# Editing a nanobody against KCMF1

The target was the E3 ubiquitin-protein ligase KCMF1 from the melanogaster subgroup: MVHYRTQETSGSPPMPLRQSGHTSGHCNVRCDGCGNSNMTFYRYKCLRCLDYDLCSVCKEKGVLNGLHLKEHPLQCLMDRDALELHFAGEPIPILCADSFTCPVCGEMGFSLWNLKMHCRDNHTMAHTVVICPVCAAVPLSQPSQIDHITNHLLFSPSH

The starting nanobody, numbered sequentially along its chain, was: QVQLQESGGGLVQAGGSLRLSCAASGGTFSIYTMGWFRQAPGKEREFVAASKASDGSTYYADSVRGRFTISRDNAKNTVYLEMNSLKPEDTAVYYCAAGAKRYSGGSGSVGLGFWGQGTQVTVSS

Backbone model:
């Protein structure tokens, strides 16, 4: 099932499945800082709290409430518009992120491969309860907390 | 922080032309991929065009390719959308957007994205 990109001059969009995973705006998510239910572009998901998200404004302000703490890592998730902007001229990824945050130490900017190696090299014995940033980046996902991120990243069939 | 202000919208006859401008203030313009999106009444917002920060490459939605041209002037912190051969279907609010990828394997800003307020373009038949 190979699909090539020679049809860019046609007005007919050939890709129905590409649109099913990505939406304009972050539907079914509300900012836990200000209550905004119409978040667009970026959503910052806490990788320690089960159900905690911030919009760009609240993330920049450093909002802390509930169980969310300053040191909790945040994963930047992108809506369809952000993906189209950041990946213009490139294939749009299935995952709603352009890089990943380590859920143990909070270091940002990893590719999937580099995140795996970073965790393998630095967090082999970590049992911190976290949310996998890759699972969080699956479109329309509601990821579960896990307690051994290195094993999860290296041995999960979906990663 | 970065603020975007669109201008140049208005009413135009089908087949006509408009030039939209988006002035950026409050930041370093050259690190941003600049883009245009539009939203017609009752429809989802859609991508129109982008100019990438890295090499200035331009990309267009199929519905506007060949009719619209995006350009940028980093010295003026401004991006333009030149719209020709306008159709009633192009009627929408047009939004300027700026996005920057500032990821390193360490510290840095993540997800720096901003929207303008929008400018109305109306194409009459």
């Amino acid at each position: 099932m190979v699909h090539y990109r020679t049809q860019e001059t046609s007005g007919s969009p050939p890709m129905p499945l590409r649109q099913s995973g990505h939406t304009s705006g972050h539907c079914n998510v509300r900012c836990d800082g200000c209550g905004n239910s119409n978040m667009t572009f970026y959503r910052y998901k806490c990788l320690r709290c089960l159900d905690y998200d911030l919009c760009s404004v609240c993330k920049e302000k450093g909002v802390l409430n509930g169980l969310h703490l300053k040191e909790h890592p945040l994963q930047c998730l992108m809506d369809r518009d952000a993906l189209e902007l950041h990946f213009a001229g490139e294939p749009i990824p299935i995952l709603c992120a352009d890089s990943f945050t380590c859920p143990v130490c909070g270091e940002m900017g990893f590719s999937l491969w580099n995140l795996k190696m970073h965790c393998r090299d630095n967090h082999t014995m970590a049992h911190t309860v976290v949310i996998c940033p890759v699972c969080a980046a699956v479109p329309l996902s509601q990821p579960s907390q896990i307690d051994h991120i290195t094993n999860h990243l290296l041995f999960s069939p979906s990663h | 922080q970065v603020q975007l202000q669109e201008s140049g919208g208005g009413l135009v006859q089908a087949g006509g032309s408009l030039r939209l401008s988006c002035a950026a203030s409050g930041g370093t313009f050259s690190i941003y991929t600049m883009g245009w999106f539009r939203q017609a009444p009752g429809k989802e917002r859609e991508f129109v065009a982008a100019s990438k920060a890295s090499d200035g490459s331009t990309y267009y939605a199929d519905s506007v390719r060949g009719r619209f041209t995006i350009s940028r002037d980093n010295a003026k912190n401004t991006v333009y959308l030149e719209m020709n051969s306008l159709k009633p279907e192009d009627t929408a609010v047009y939004y300027c957007a700026a996005g920057a990828k500032r990821y390193s394997g360490g510290s840095g800003s993540v997800g720096l994205g901003f929207w303008g307020q929008g400018t109305q373009v109306t194409v009459s038949s």

All structures were computer models of the two proteins together, and all binding outcomes were predicted from them rather than measured.

## Design 1: K101I and G106H

Both edits lay in the nanobody's CDR3, where K101 had no consistent partner and G106 shared a backbone hydrogen bond with target M108. The design ranked lower than the starting nanobody, which remained the running best.

I101 only grazed target H86 and D98, and H106 found no lasting contact as the binder moved. Losing the backbone bond may have mattered, since glycine allows loop shapes that histidine resists, but neither edit was tested alone.

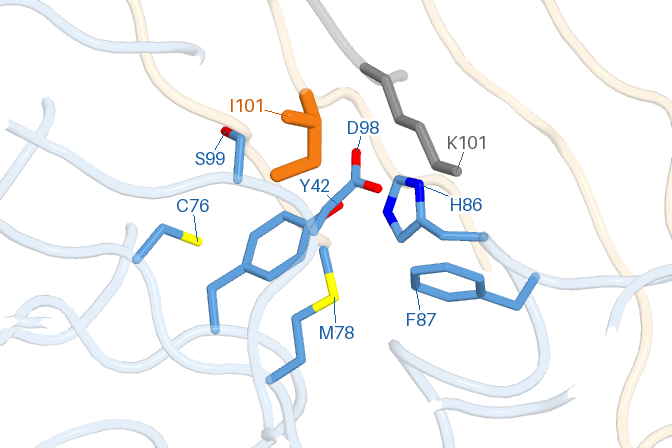
K101I is shown with the old side chain in gray, the new one in orange, and target residues including H86, F87 and D98 in blue. In every panel, a dashed line is a polar contact in that particular model; the text follows the consensus of the predictions, so the two can differ.

## Design 2: G111D and L112A

In CDR3, the backbone of G111 hydrogen-bonded to target Y44, and L112 brushed target Y42. Predicted binding was essentially unchanged, and neither edit was kept.

D111 lacked the hydrogen bond, and both new residues met the target only lightly. These positions apparently contributed little in the starting pose, unless the edits offset each other.

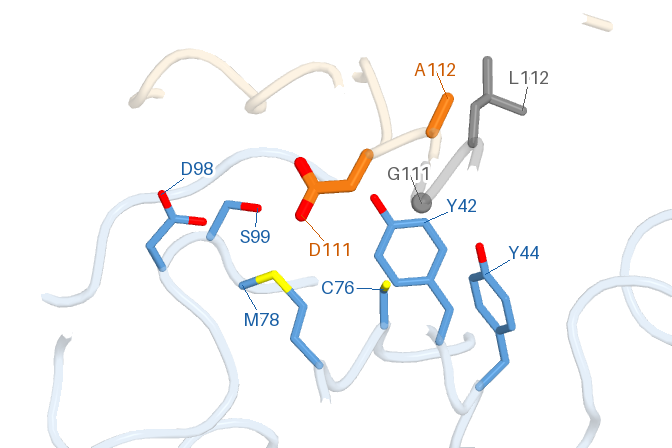
G111D and L112A appear with target Y42, Y44, C76 and M78.

## Design 3: K101R and G111A

This design replaced the unengaged K101 and added a methyl group to G111, the CDR3 partner of target Y44. It ranked about level with the starting nanobody and was set aside.

A111 preserved the backbone bond. R101 lay against target H86, F87 and D98, hydrogen-bonded to the H86 backbone and formed a salt bridge with target E90. The cost of immobilizing and desolvating an arginine may have cancelled these gains.

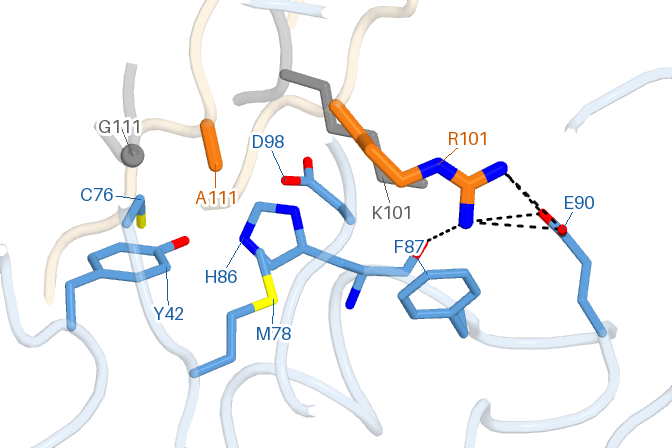
K101R and G111A are drawn with target Y42, H86, F87, E90 and D98.

## Design 4: G105R and G111A

G105 in CDR3 skimmed target E107 and M108, while G111 offered its backbone to target Y44. Together the edits were predicted to boost binding, and this design became the running best.

The nanobody settled differently, with R105 forming a salt bridge to target E107. A111 rested against target Y42 and Y44, and its backbone bonded to target S56. Because G111A had brought no gain alongside K101R, the new charge pair was a plausible contributor, although the edits may have worked jointly.

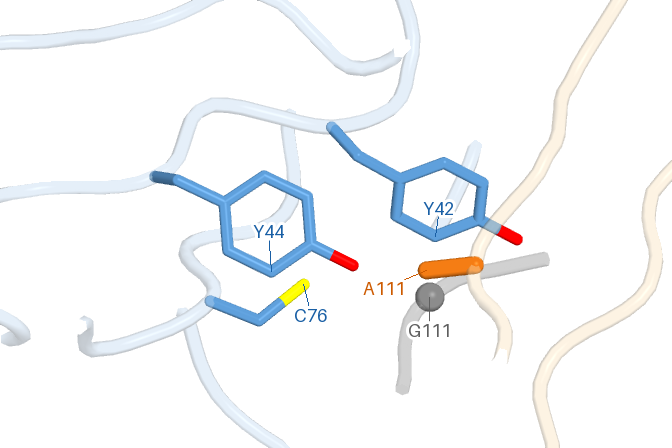
G111A is shown beside target Y42, Y44 and C76.

## Design 5: A100L and L112Y

With R105 and A111 carried forward, two CDR3 side chains were enlarged. A100 had lightly touched target Y42, and L112 had grazed target Y42, S56 and E60. The result was a much poorer predicted binder and was discarded.

The nanobody could not be placed reliably, so there were no new contacts to interpret. Crowding near target Y42 was one possible cause.

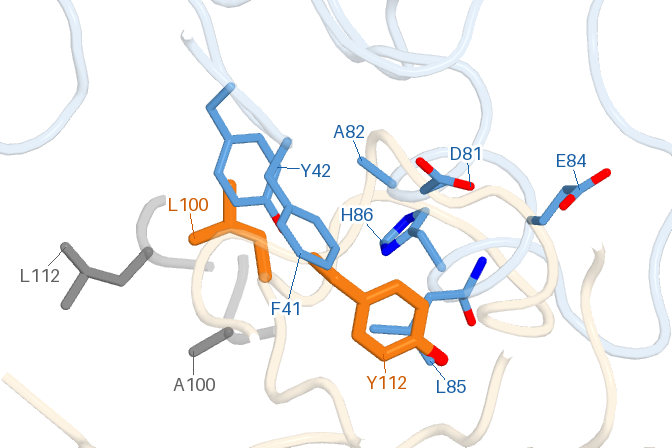
A100L and L112Y are overlaid on the earlier pose, with target F41, Y42, L85 and H86.

## Design 6: T33S and L112Y

T33 in CDR1 leaned on target L85, whereas L112 sat loosely by target Y42, S56 and E60. The pair of edits was expected to hurt considerably, leaving design 4 as the running best.

Again, no trustworthy pose emerged. Serine lacks threonine's methyl group and may have covered target L85 less well, but its effect could not be separated from the tyrosine's.

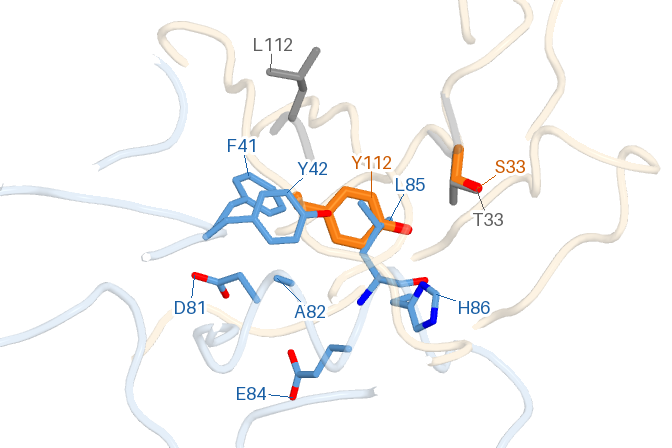
T33S and L112Y are superimposed on the earlier pose, with target F41, Y42, E84 and L85.

## Design 7: S54I and L112Y

S54 in CDR2 had no regular partner, and L112 had only its faint contacts with target Y42, S56 and E60. This design ranked far lower than the running best and was dropped.

In a rearranged complex, I54 nestled against target Y42, C76 and M78, with a backbone bond to target Y44. Y112 was left unengaged, and binder T33, F37 and F47 lost their respective contacts with target L85, E84 and A88. The added hydrophobic residue may have favored a competing orientation at the expense of established packing.

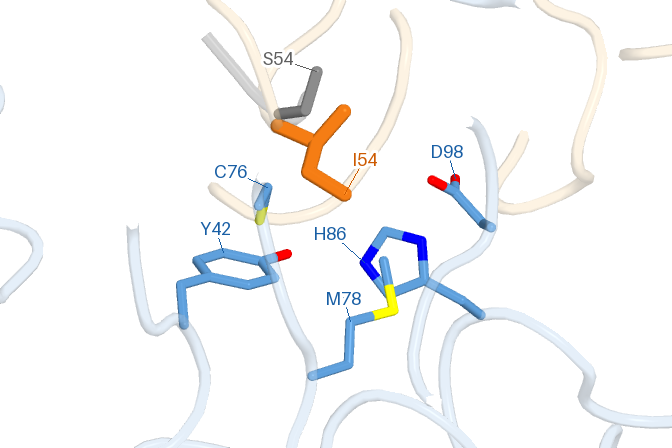
S54I is shown with target Y42, C76 and M78, the earlier binder being laid onto the new pose.

## Design 8: S109T and F114T

Both CDR3 residues made marginal contacts, S109 with target K59, E60 and M108, and F114 with target F41. The edits were predicted to diminish binding and were not retained.

T109 still brushed target M108, and T114 target F41, but the nanobody moved, and its framework R45 lost bonds to target S24 and D81. The original residues may have supported the loop's shape despite touching little of the target.

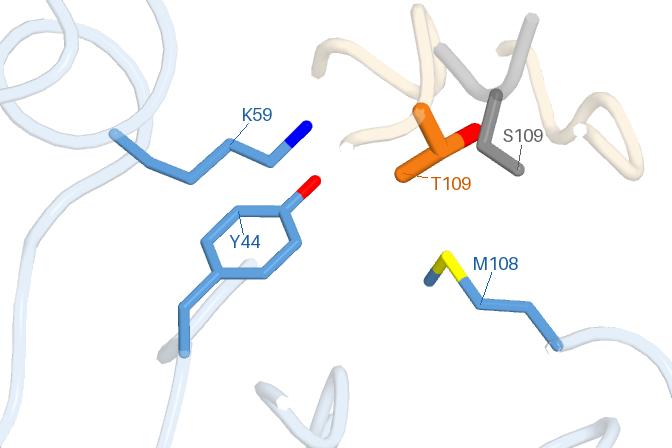
S109T appears with target Y44, K59 and M108.

## Design 9: M34V and Y59F

M34 in CDR1 scarcely reached target L85, while Y59 in CDR2 lay over target A88 and G89. The variant was expected to be a much weaker binder, so design 4 stood.

Both replacements kept those contacts, and the loss of packing between binder K101 and target Y42 hardly explained so large a drop. Position 34 usually points into a nanobody's core, so valine may have disturbed the fold, though the missing tyrosine hydroxyl could also have mattered.

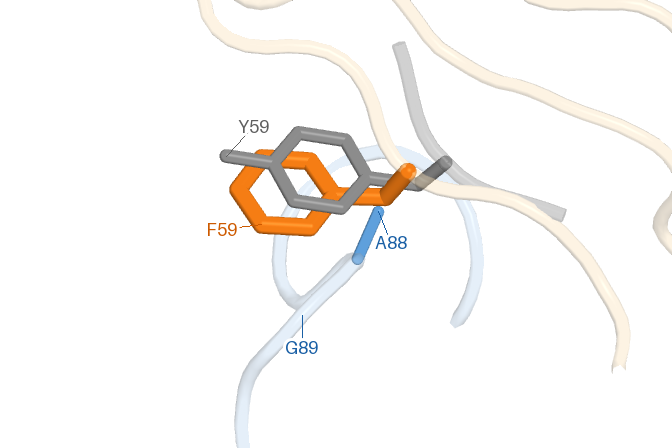
Y59F is drawn beside target A88 and G89.

## Design 10: L112Q and G113S

In CDR3, L112 skirted target Y42, S56 and E60, and G113 just reached target F41 and Y42. The design ranked lower than the running best and was not kept.

Q112 remained loosely engaged, while S113 pressed against target F41 and Y42. The binder shifted, and among other changes its F37 parted from target E84. A side chain at 113 may have displaced the loop from these aromatic residues.

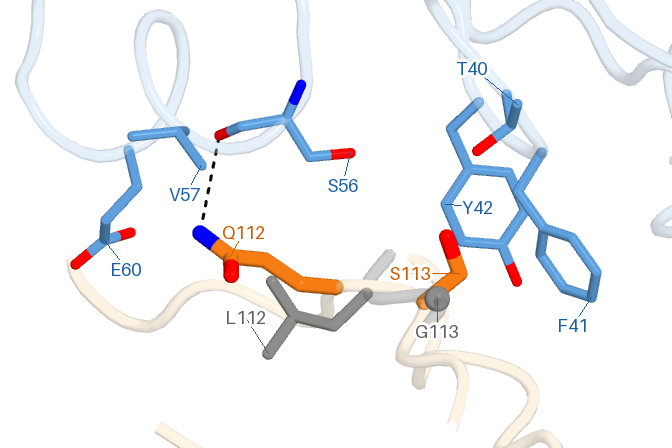
L112Q and G113S are shown among target F41, Y42, S56 and E60.

## Design 11: G99D and A111V

G99 in CDR3 made glancing contact with target Y42 and L85. A111 sat against target Y42 and Y44, with its backbone bonded to target S56. These edits were expected to hurt, and both were left behind.

D99 hydrogen-bonded to target Y42 and H86 and contacted L85, but V111 lay against target E60 instead of the tyrosines. In the altered pose, binder R45 lost its salt bridge to target D81. Partly burying a charge at 99, or adding bulk at 111, probably outweighed the new bonds.

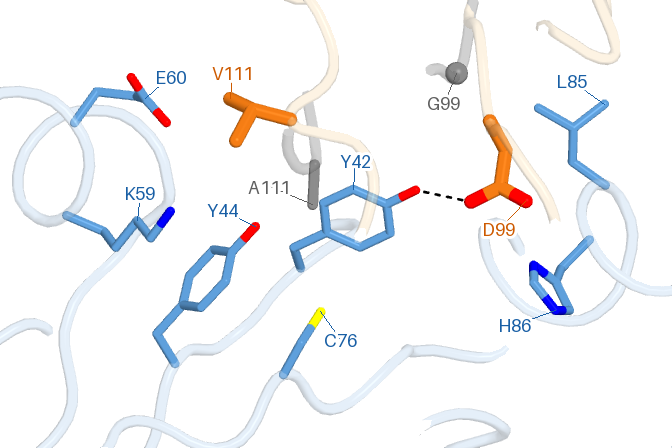
G99D and A111V appear with target Y42, Y44, E60, L85 and H86.

## Design 12: G99R and Y103L

Within CDR3, G99 bordered target Y42 and L85, and Y103 rested on target M108 and G109. This was a far poorer predicted binder than design 4, which stayed the running best.

R99 reached target L85 and H86, bonding to the latter's backbone, but L103 disengaged. The repositioned nanobody also lost the contact between its T33 and target L85. A long, charged side chain may have fitted poorly at 99, and removing the ring at 103 may have added to the cost.

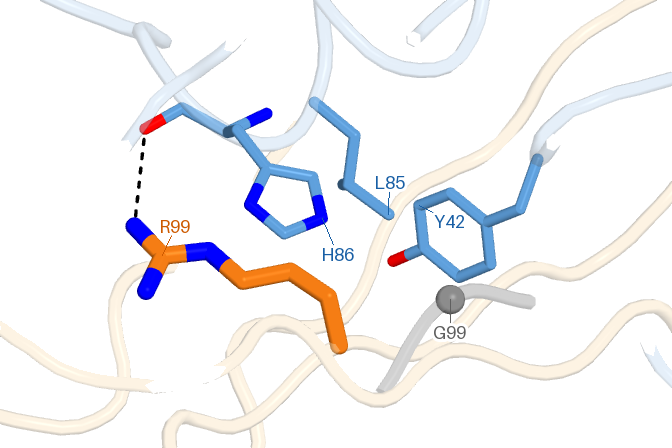
G99R is shown with target Y42, L85 and H86.

## Design 13: A111E and G113A

Binder A111 engaged target Y42, Y44 and S56, while nearby G113 brushed target F41 and Y42. The edits were predicted to diminish binding sharply and were rejected.

E111 lost the backbone bond and only grazed the tyrosines, whereas A113 pressed on target F41 and Y42. As in design 10, filling position 113 coincided with a changed pose and the separation of binder F37 from target E84. Charge at 111 seemed an incomplete explanation, since aspartate had been tolerated there in design 2, albeit in another background.

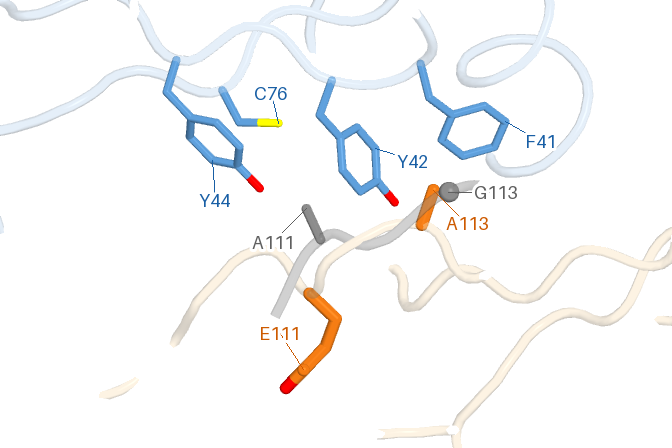
A111E and G113A are drawn with target F41, Y42, Y44 and C76.

## Design 14: G99I and L112Y

Both CDR3 positions were lightly engaged, G99 with target Y42 and L85, and L112 with target Y42, S56 and E60. The design was expected to be a stronger binder and became the running best.

I99 fitted among target F41, Y42, L85 and H86, a largely nonpolar patch that plausibly suited it better than aspartate or arginine. Y112 lay along target S56, V57 and E60 and hydrogen-bonded to E60. Binder R102 and S107 also gained bonds to that helix, although R45 lost its salt bridge to target D81.

L112Y had accompanied large predicted losses in designs 5 to 7. Its value may therefore have depended on I99, or its earlier partners may have caused those losses.

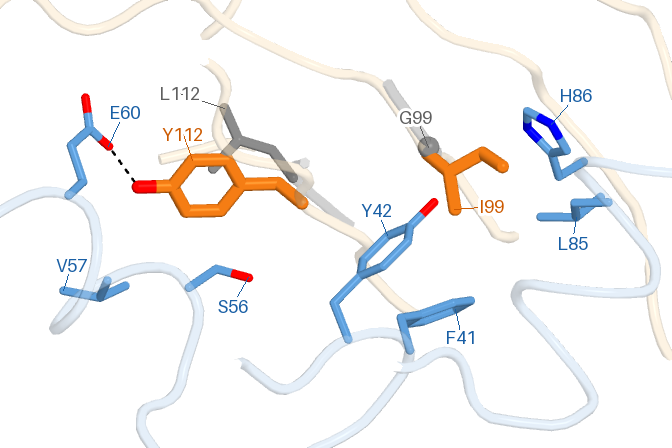
G99I and L112Y appear with target F41, Y42, S56, V57, E60, L85 and H86.

## Design 15: I99W and S107E

I99 occupied the patch formed by target F41, Y42, L85 and H86, and S107, also in CDR3, hydrogen-bonded with target K59 and E60. The variant ranked far lower than design 14 and was abandoned.

No dependable complex was obtained. Tryptophan may have been too large for the patch, or the new glutamate may have been repelled by target E60.

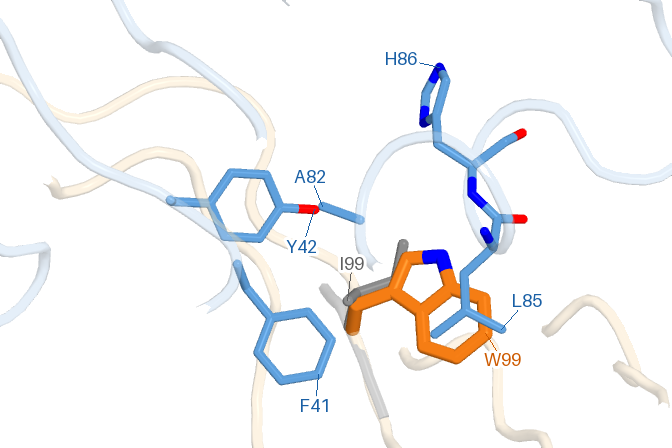
I99W is overlaid on the earlier pose, with target F41, Y42, A82, L85 and H86.

## Design 16: I99V and R102K

These CDR3 edits shortened I99, which touched target F41, Y42, L85 and H86, and replaced R102, the salt-bridge partner of target E60. Predicted binding stayed about the same, and design 14 remained the running best.

V99 retained all its neighbors except target H86, K102 had no stable partner, and binder T33 lost contact with target L85. A smaller branched hydrophobe apparently sufficed, and the salt bridge seemed dispensable.

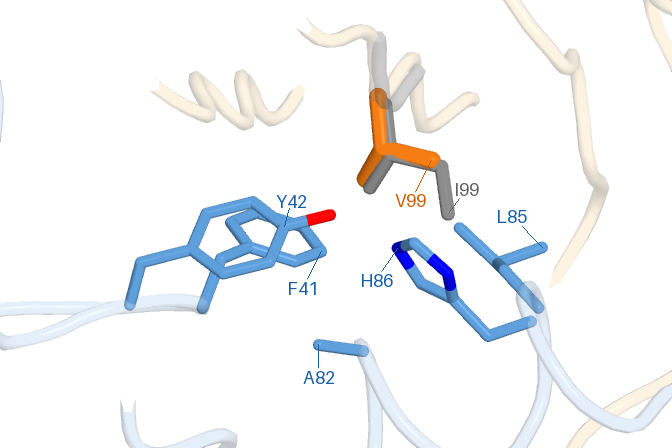
I99V is shown among target F41, Y42, A82, L85 and H86.

## What the predictions favored

Design 14, carrying G99I, G105R, G111A and L112Y, was the best overall and ranked far higher than the starting nanobody, with a confidently modelled interface.

Its sequence was: QVQLQESGGGLVQAGGSLRLSCAASGGTFSIYTMGWFRQAPGKEREFVAASKASDGSTYYADSVRGRFTISRDNAKNTVYLEMNSLKPEDTAVYYCAAIAKRYSRGSGSVAYGFWGQGTQVTVSS

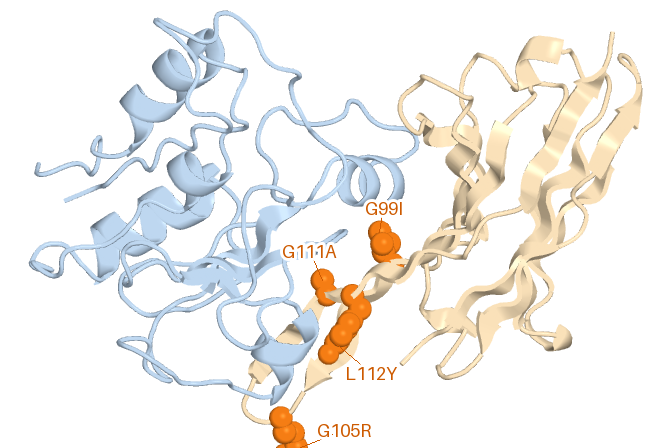
The whole final complex is shown with the target in pale blue, the binder in pale orange, and side chains that differ from the start as orange spheres.

The predictions favored a CDR3 fitted to the target's nonpolar patch and the neighboring helix. That meant isoleucine or valine at 99 against target F41, Y42 and L85, a small alanine at 111 with backbone bonds to target Y44 and S56, and, alongside the hydrophobe at 99, tyrosine at 112 reaching target E60. Arginine at 105 came with a predicted gain, although its salt bridge was not among the final contacts.

Around this center, binder T33, F37, F47 and W115 covered the target helix from D81 to L85, and Y59 lay over target A88 and G89. Binder E44, K52 and K101 supplied charges complementary to target R80, E90 and D98, respectively.

The predictions disfavored designs with charged or very large residues at 99, larger replacements for A111, a side chain at 113, or isoleucine at 54. They also argued for caution at lightly contacting binder residues such as M34 and F114. Because edits came in pairs, these preferences were inferences, but the pattern favored filling available space without pulling the nanobody away from its established packing.